# Design review: an antibody Fv against a bacterial DUF1285 protein

The target is a bacterial DUF1285 domain-containing protein.

Target sequence: MTQPPSGPTPPSGPPPPGKRWHTREDSGIRLDARLRWWHDDEPIEHPRIIELFNSSLVLDEQGRYQLQIGQDWCFIQVEDAAYEVRTVDVTADERVSVRLSDRTAEALEPDTLAVDSEGVLTCRVKRGRAKARFSRDAQYQLGELMEQGEDGGLYLRAGQRRLAVPVSLESLGA

Starting Fv: VH: QVQLQESGPGLVKPSQTLSLTCSFSGFPYDIYFMNIGWIRQPSGKGLEWLAHIFQFNNKYYNPSLKSRLTISKDTSKNQVSLKITSVTAADTAVYFCARLKLRVNAFGSWGQGTLVTVSS VL: DIQMTQSTSSLSASVGDRVTITCRASQSISDRLNWYQQKPGKAVKLLIYWASNLQSGVPSRFSGSGSGTDYTLTISSLQQEDFATYFCQQGYSSTLTFGQGTKLEIK

Backbone model:
């Protein structure tokens, strides 16, 4: 259930010029398509705040994004991807693992690999509920695992395993 | 239409390294996702595949030349390069870059070629 | 390496002729056979991929056939612009090889 606590009580008097009171349903916080954070259309640039926000993302049962920080929470707007894939690794059990901008790791689902309109790799994460955008370094790390199989297609090498990639990804080079 | 253009030094002295570049226009994605091969043809002779580089920097080389060949992508310059070390007169040829069709392993579109002569 | 042999290095023919060019692989290549046309001063052109599939923009007088080790390019009615050198190439292995070429000349 997506029943957030009630929004904060606004201060008395009118807001400063160009500002408005926020509620939990309308926080003014957004994550843009390049994974940059904004509050009321001003960029959030402090690295510690960025890392806190990245680590504080949760999805409710309806697929809406919230920031949850201790006892406080609010809904946010996410334009496209919510997570960055920061690193790619092969685990001892022969799976491809992705480490995300929230400092968690999970197995890559290779059939969700795609390329966005800017030529950046993406995949689905969080049991398919969210989109992740690859960092430049993670894109190259994934590339080190690519090889051509006996049928001429692209595969990810994970130890002795070969993991197929989507035909739509293969056909980008055609 | 994607267009390919080879660039090379024209003349190279024996024992030097031959460097070739392939430049692209009209490709809608980063060249990291392109599949590019190099093929050469000595005057009056057949085609010889040298190397190719797939999407995600996966690389393959002609086994008879592998120790002398290096293929790479430079995405910042939108170029694919081939280096051939320790050249001899046998490396005199027209050099082509071409797009490789994955799965079928066919060269679907080719550059016009650039002549390289190895001579003292 | 998979060797590709085009036993005929040169053919003479007239406009309107049916022309057949052959290519043999040193092992079975499971129809992974491609055909190219090269004219002097022109970019090389893919004609046929996977033995029998006509590349987009190639005239229907070109066709390919064969299986296993033996493959054929056919031009059903030769045109003036078809005088060129034709190469086969195997795409079965990740290490690609070409035939020596067959030059088609005007009789």
């Amino acid at each position: 259930m997506t029943q957030p606590p009630s929004g904060p009580t606004p201060p008395s008097g009118p807001p400063p010029p160009g500002k408005r009171w926020h509620t939990r349903e309308d926080s003014g916080i957004r994550l843009d398509a390049r994974l940059r954070w904004w509050h009321d259309d001003e960029p959030i640039e402090h690295p510690r705040i960025i890392e806190l926000f990245n680590s504080s993302l949760v999805l409710d049962e309806q697929g809406r994004y919230q920031l949850q920080i201790g006892q406080d929470w609010c809904f946010i707007q996410v334009e496209d991807a919510a997570y960055e894939v920061r690193t790619v690794d092969v685990t001892a059990d022969e799976r491809v693992s992705v480490r995300l901008s929230d400092r968690t790791a999970e197995a890559l689902e290779p059939d969700t690999l795609a390329v966005d309109s800017e030529g950046v790799l993406t995949c689905r994460v969080k049991r398919g509920r969210a989109k992740a955008r690859f960092s430049r370094d993670a894109q190259y790390q994934l590339g080190e695992l690519m090889e051509q199989g006996e049928d001429g297609g692209l595969y990810l090498r994970a130890g002795q395993r070969r993991l197929a990639v989507p035909v739509s990804l293969e056909s980008l080079g055609a | 239409q994607v267009q390919l253009q080879e660039s090379g030094p024209g003349l190279v002295k024996p024992s030097q390294t031959l460097s070739l570049t392939c430049s692209f226009s009209g490709f809608p994605y980063d060249i990291y996702f392109m599949n590019i091969g190099w093929i050469r043809q000595p005057s009056g002779k057949g085609l010889e595949w040298l190397a190719h580089i797939f999407q995600f920097n996966n690389k393959y080389y002609n086994p008879s030349l592998k120790s002398r060949l290096t293929i790479s992508k430079d995405t910042s310059k939108n170029q694919v390069s081939l280096k051939i070390t320790s050249v001899t007169a046998a490396d005199t040829a027209v050099y082509f870059c071409a797009r490789l069709k994955l799965r079928v392993n066919a060269f679907g579109s080719w550059g016009q070629g650039t002549l390289v002569t190895v001579s003292s | 390496d998979i060797q590709m042999t085009q036993s005929t290095s040169s053919l003479s023919a007239s406009v309107g002729d049916r022309v057949t060019i052959t290519c043999r692989a040193s092992q079975s290549i499971s129809d992974r056979l491609n055909w190219y046309q090269q004219k002097p001063g022109k970019a090389v052109k893919l004609l046929i991929y996977w033995a029998s599939n006509l590349q987009s923009g190639v005239p229907s007088r070109f066709s390919g056939s064969g299986s296993g080790t033996d493959y054929t390019l056919t031009i059903s009615s030769l045109q003036q612009e078809d005088f060129a050198t034709y190469f086969c190439q195997q795409g079965y292995s990740s290490t690609l090889t070409f035939g020596q070429g067959t030059k088609l000349e005007i009789k």

The site lies in the target's C-terminal part. It combines hydrophobic side chains (V115, L121, M146, L154, L169, L172) with polar Q139 and Q148 and acidic D151 and E170.

All structures and binding effects here are computed, not measured, and may be mistaken. Numbering is sequential along each chain. Binder residues carry VH or VL, and unprefixed residues belong to the target. Each mutant is compared with the parent, the best design so far.

## 1. VH Y29S and VH F54Y

Predicted affinity goes down with VH Y29S and VH F54Y. In the parent, VH Y29 rests on V115 and L172, and VH F54 on Q148. The mutant cannot be placed reliably. Serine would give up hydrophobic cover, but the added tyrosine hydroxyl could also be responsible.

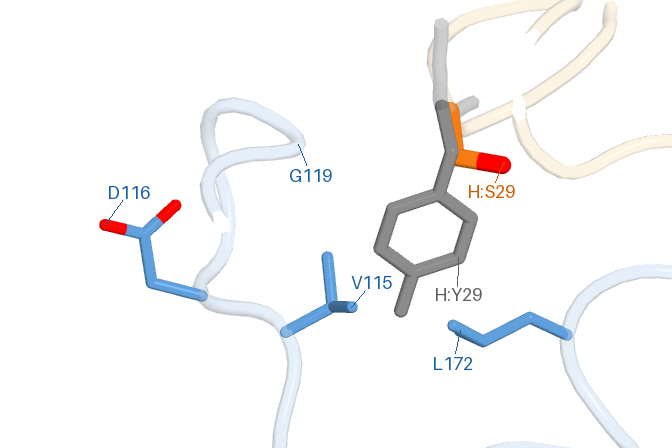
VH Y29S near V115 and L172, with the old side chain gray, the new one orange and target residues blue. Only one of the repeated predictions is pictured each time, with dashes for its possible hydrogen bonds; only those that persist from model to model count as bonds in the text.

## 2. VH F54L

With VH F54L, the complex is expected to be more stable. Leucine packs against Q148 as phenylalanine does, so the contacts do not explain the gain. A smaller, nonaromatic side chain may simply fit more easily. The swap is carried forward.

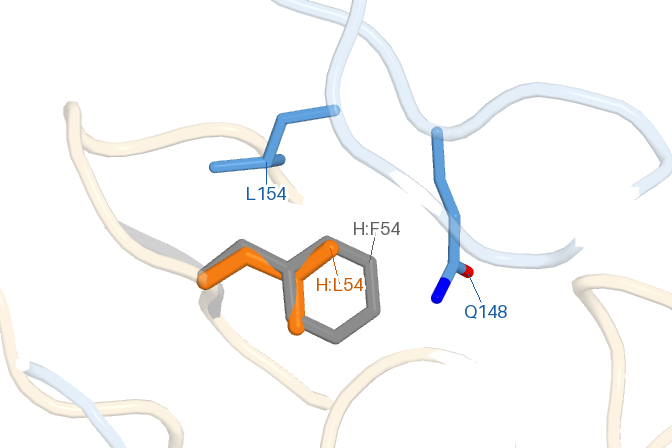
VH F54L beside Q148 and L154.

## 3. VH N58L and VL T95S

In predicted binding, the VH N58L, VL T95S mutant is badly impaired. The parent's VH N58 touches M146 and hydrogen-bonds to its backbone, while VL T95 has no consistent target contact. Leucine's side chain cannot make that bond, but no dependable pose emerges and neither swap can be blamed alone.

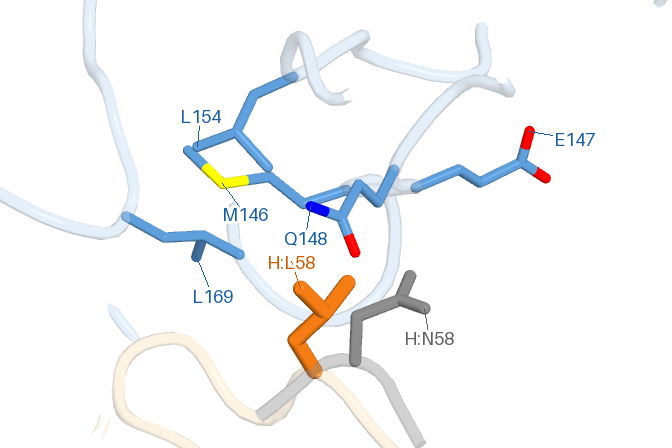
VH N58L near M146, E147 and Q148.

## 4. VH I36A and VH N58L

The mutant with VH I36A and VH N58L is predicted to bind better. VH L58 trades the backbone hydrogen bond for broader packing along M146, E147 and Q148. VH position 36 has no lasting target contact either way. Elsewhere, VH F27 reaches G173, while VH F33 leaves G119 and VH L54 leaves Q148.

The same leucine appears in mutant 3, so the accompanying swap evidently matters. Alanine may let the VH loops settle differently. Both swaps join the parent.

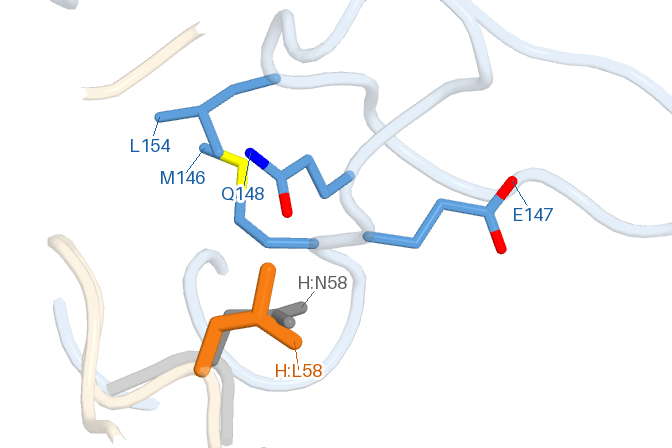
VH N58L alongside M146, E147, Q148 and L154.

## 5. VH Q55L and VH L58N

Where VH Q55L and VH L58N are made, modelled affinity falls sharply. VH L55 keeps the contact with L154 but loses glutamine's packing on E170 and its hydrogen bond to the L169 backbone. VH N58 regains its M146 bond while giving up E147 and Q148, and VH L54 returns to Q148. Either set of losses could account for the drop.

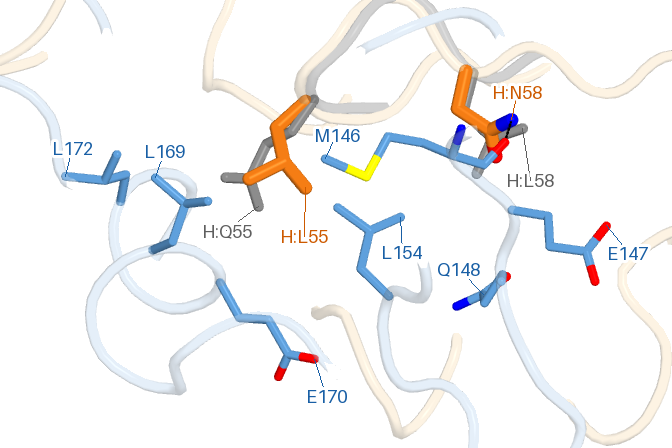
VH Q55L and VH L58N among M146, Q148, L154, L169 and E170.

## 6. VH Y32I

Following VH Y32I, the modelled complex is less stable. Tyrosine lies against Q139 and Y140 and hydrogen-bonds to the Q139 backbone. Isoleucine keeps only Y140, which suggests that this helix is better served by tyrosine's reach and hydroxyl.

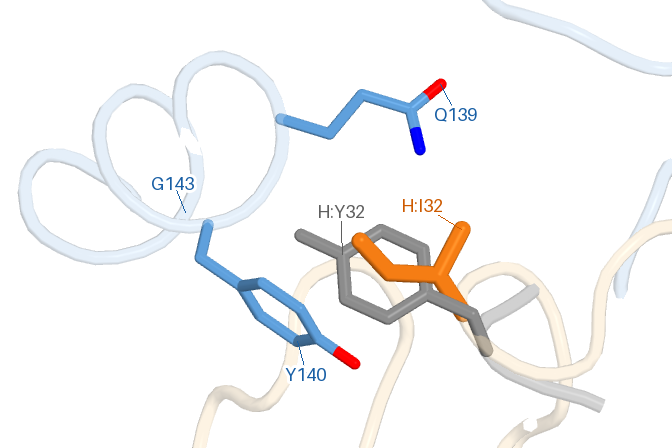
VH Y32I beside Q139 and Y140.

## 7. VH L58E

Predicted affinity is far down for VH L58E. The parent's leucine lies along M146 to Q148, whereas the mutant has no trustworthy placement. A carboxylate would probably be costly to bury here, close to acidic E147.

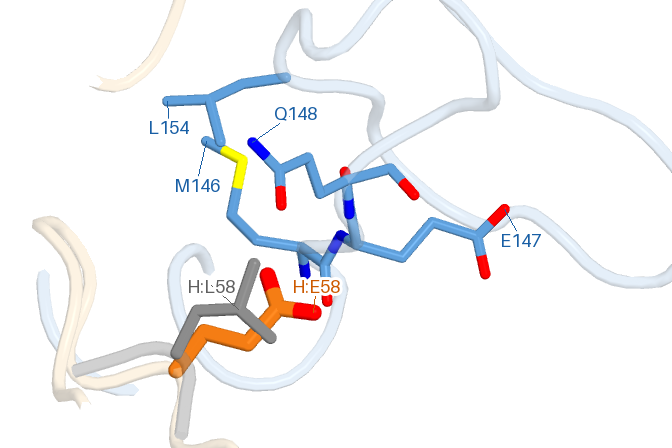
VH L58E laid onto the parent's pose, near M146, E147 and Q148.

## 8. VH F56V and VL R32Y

If the binder acquires VH F56V and VL R32Y, the complex is expected to be much less stable. VH F56 sits in a hydrophobic patch formed by L121, G143, M146 and L169, and VL R32 hydrogen-bonds to the E150 backbone. The new pose is uncertain. Valine plausibly underfills the patch, though the VL swap may contribute.

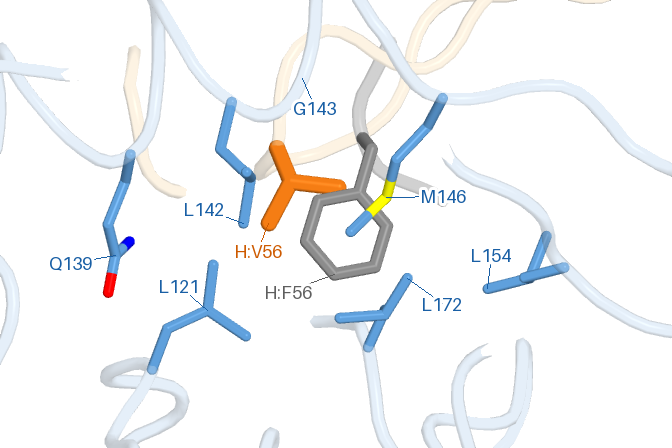
VH F56V among L121, G143, M146 and L154.

## 9. VH Y32W and VH F56Q

Computed binding is severely impaired for VH Y32W with VH F56Q, and the new contacts cannot be assigned. Tryptophan lacks the hydroxyl suited to the Q139 backbone, and glutamine brings a polar amide to the hydrophobic patch. Either could be damaging.

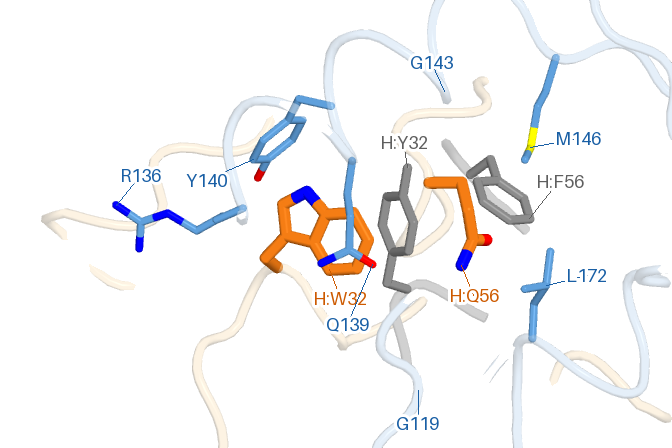
VH Y32W and VH F56Q near Q139, Y140, G143 and M146.

## 10. VH N105R and VL R32K

The VH N105R, VL R32K mutant binds better, by prediction. VH R105 keeps a hydrogen bond to Q148 and adds packing against it, as its longer side chain allows. VL K32 loses the E150 backbone bond, so that bond appears dispensable here.

Nearby, VH L102 gains a backbone hydrogen bond to Q148, VH Y60 lets go of Q148, and VH R103 loses its backbone bond with G152. The rearrangement around Q148 may explain the gain, but neither swap is tested alone. Both are carried forward.

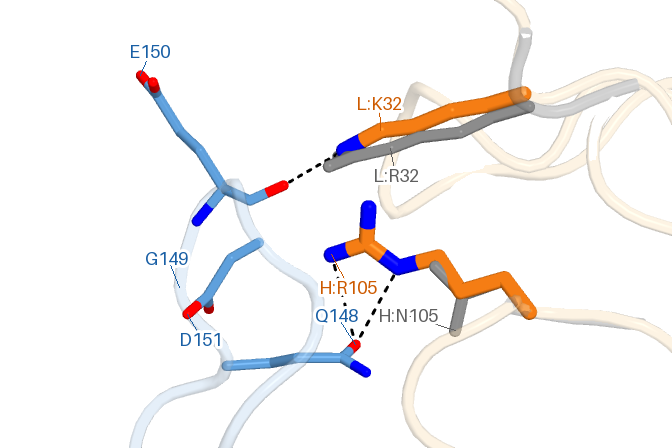
VH N105R and VL R32K near Q148, E150 and D151.

## 11. VH Y32I

When VH Y32I is made in the new parent, predicted affinity drops. This time isoleucine touches both Q139 and Y140, but the backbone hydrogen bond is again missing. VH F33 gains L169, VH L54 gains Q148, and VH F56 loses L154. Because both isoleucine mutants lack the bond, its loss is a likely cause.

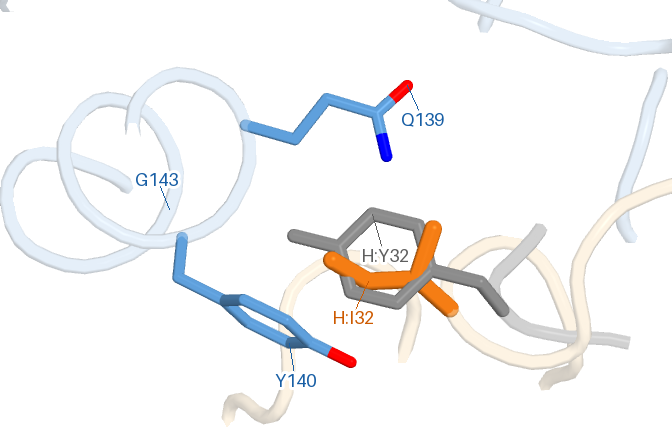
VH Y32I with Q139, Y140 and G143.

## 12. VH Q55W

After VH Q55W, the computed complex is much less stable. The binder shifts: tryptophan leaves glutamine's partners L154, L169 and E170, lies against G119, Q139 and L172, and hydrogen-bonds to the L172 backbone. VH Y29 loses L172, and VH Y32 exchanges Q139 for R136. New contacts from VH F56 to L172 and VH N57 to Y140 do not compensate. The indole is probably too bulky for the original position.

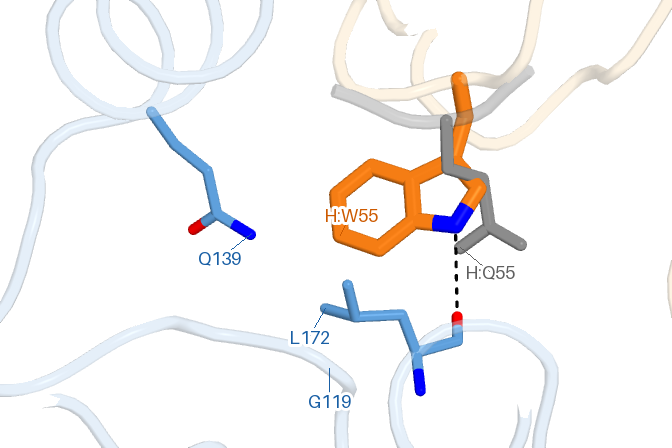
VH Q55W near G119, Q139 and L172, with the parent laid onto the new pose.

## 13. VH R99E and VH L102W

VH R99E with VH L102W sends predicted affinity far down. In the parent, VH R99 hydrogen-bonds to the backbone of G173 and A174, while VH L102 packs against L154 and E170. No convincing pose is found for the mutant. Glutamate may be repelled by the target's C-terminus, and tryptophan may crowd its neighbours.

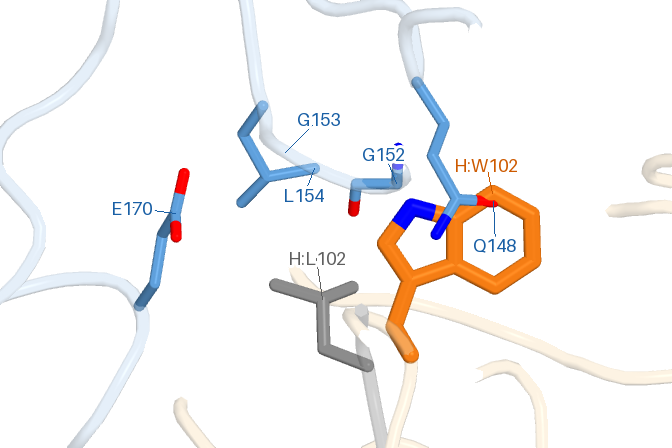
VH L102W laid onto the parent's pose, near Q148, L154 and E170.

## 14. VH Y32S and VH N35D

Given VH Y32S and VH N35D, the complex is expected to be far less stable, and its geometry is unresolved. Serine is probably too short to keep tyrosine's contacts with Q139 and Y140. VH N35 only grazes G173, but aspartate would add negative charge near the C-terminus. The two effects cannot be separated.

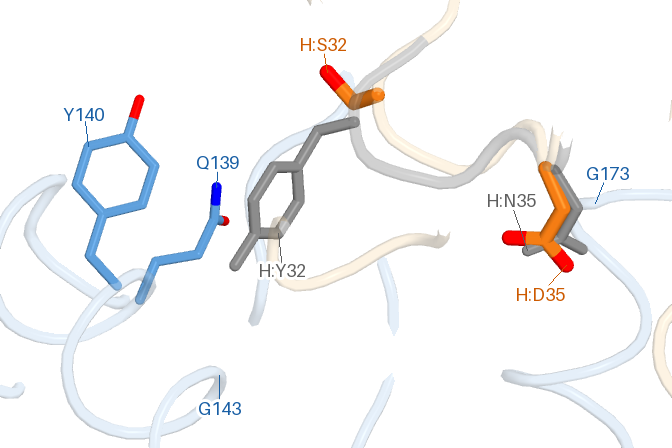
VH Y32S and VH N35D laid onto the parent's pose, near Q139, Y140 and G173.

## 15. VH Y32S and VH Q55F

Modelled binding is strongly impaired in the VH Y32S, VH Q55F mutant. Both swaps replace side chains that hydrogen-bond to target backbone, at Q139 and L169 respectively. Losing both anchors is a plausible cause, though there is no reliable pose to confirm it.

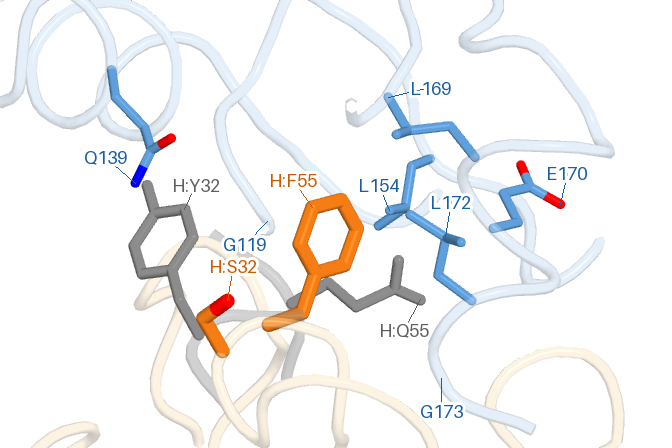
VH Y32S and VH Q55F laid onto the parent's pose, near Q139, L154, L169 and E170.

## 16. VH Y32H and VH N57Y

The mutant with VH Y32H and VH N57Y is predicted to bind worse. Histidine keeps neither Q139 nor Y140, and VH Y57 loses asparagine's faint touch on Y140. The larger contact loss points to VH position 32, although that swap is not isolated.

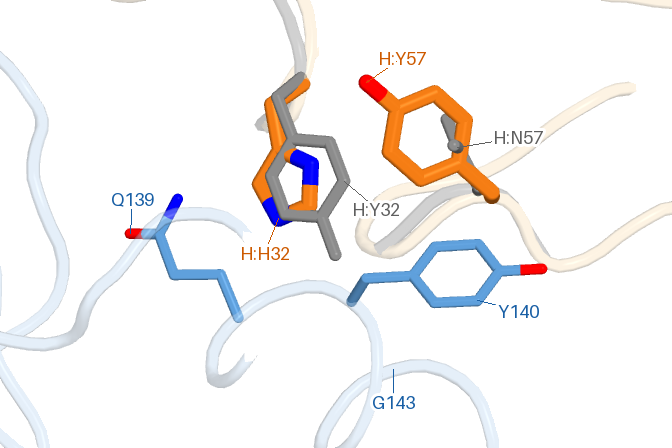
VH Y32H and VH N57Y near Q139, Y140 and G143.

## The resulting design

The best design is mutant 10, which carries VH I36A, VH F54L, VH N58L, VH N105R and VL R32K. It is predicted to bind far better than the start, and its interface is modelled with confidence.

Final Fv: VH: QVQLQESGPGLVKPSQTLSLTCSFSGFPYDIYFMNAGWIRQPSGKGLEWLAHILQFNLKYYNPSLKSRLTISKDTSKNQVSLKITSVTAADTAVYFCARLKLRVRAFGSWGQGTLVTVSS VL: DIQMTQSTSSLSASVGDRVTITCRASQSISDKLNWYQQKPGKAVKLLIYWASNLQSGVPSRFSGSGSGTDYTLTISSLQQEDFATYFCQQGYSSTLTFGQGTKLEIK

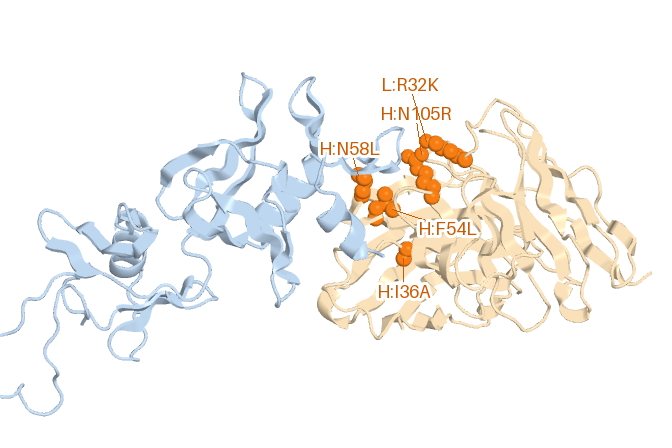
The final complex, with the target pale blue, the binder pale orange and side chains that differ from the start as orange spheres.

## What this target wants

The predictions favor an interface carried by VH. Aromatic VH Y29, VH F33 and VH F56 cover the hydrophobic surface. VH Y32 and VH Q55 combine packing with hydrogen bonds to target backbone, and every mutant replacing either fares worse. Arginines suit the polar edge: VH R99 at the C-terminus, VH R103 in salt bridges with D151 and E170, and VH R105 on Q148. Leucine is favored at VH 54 and, alongside VH A36, at VH 58.

Single swaps argue against isoleucine at VH 32, tryptophan at VH 55 and glutamate at VH 58. Paired swaps argue, less firmly, against small or polar replacements for VH Y29 and VH F56, and against acidic side chains near the target's C-terminus.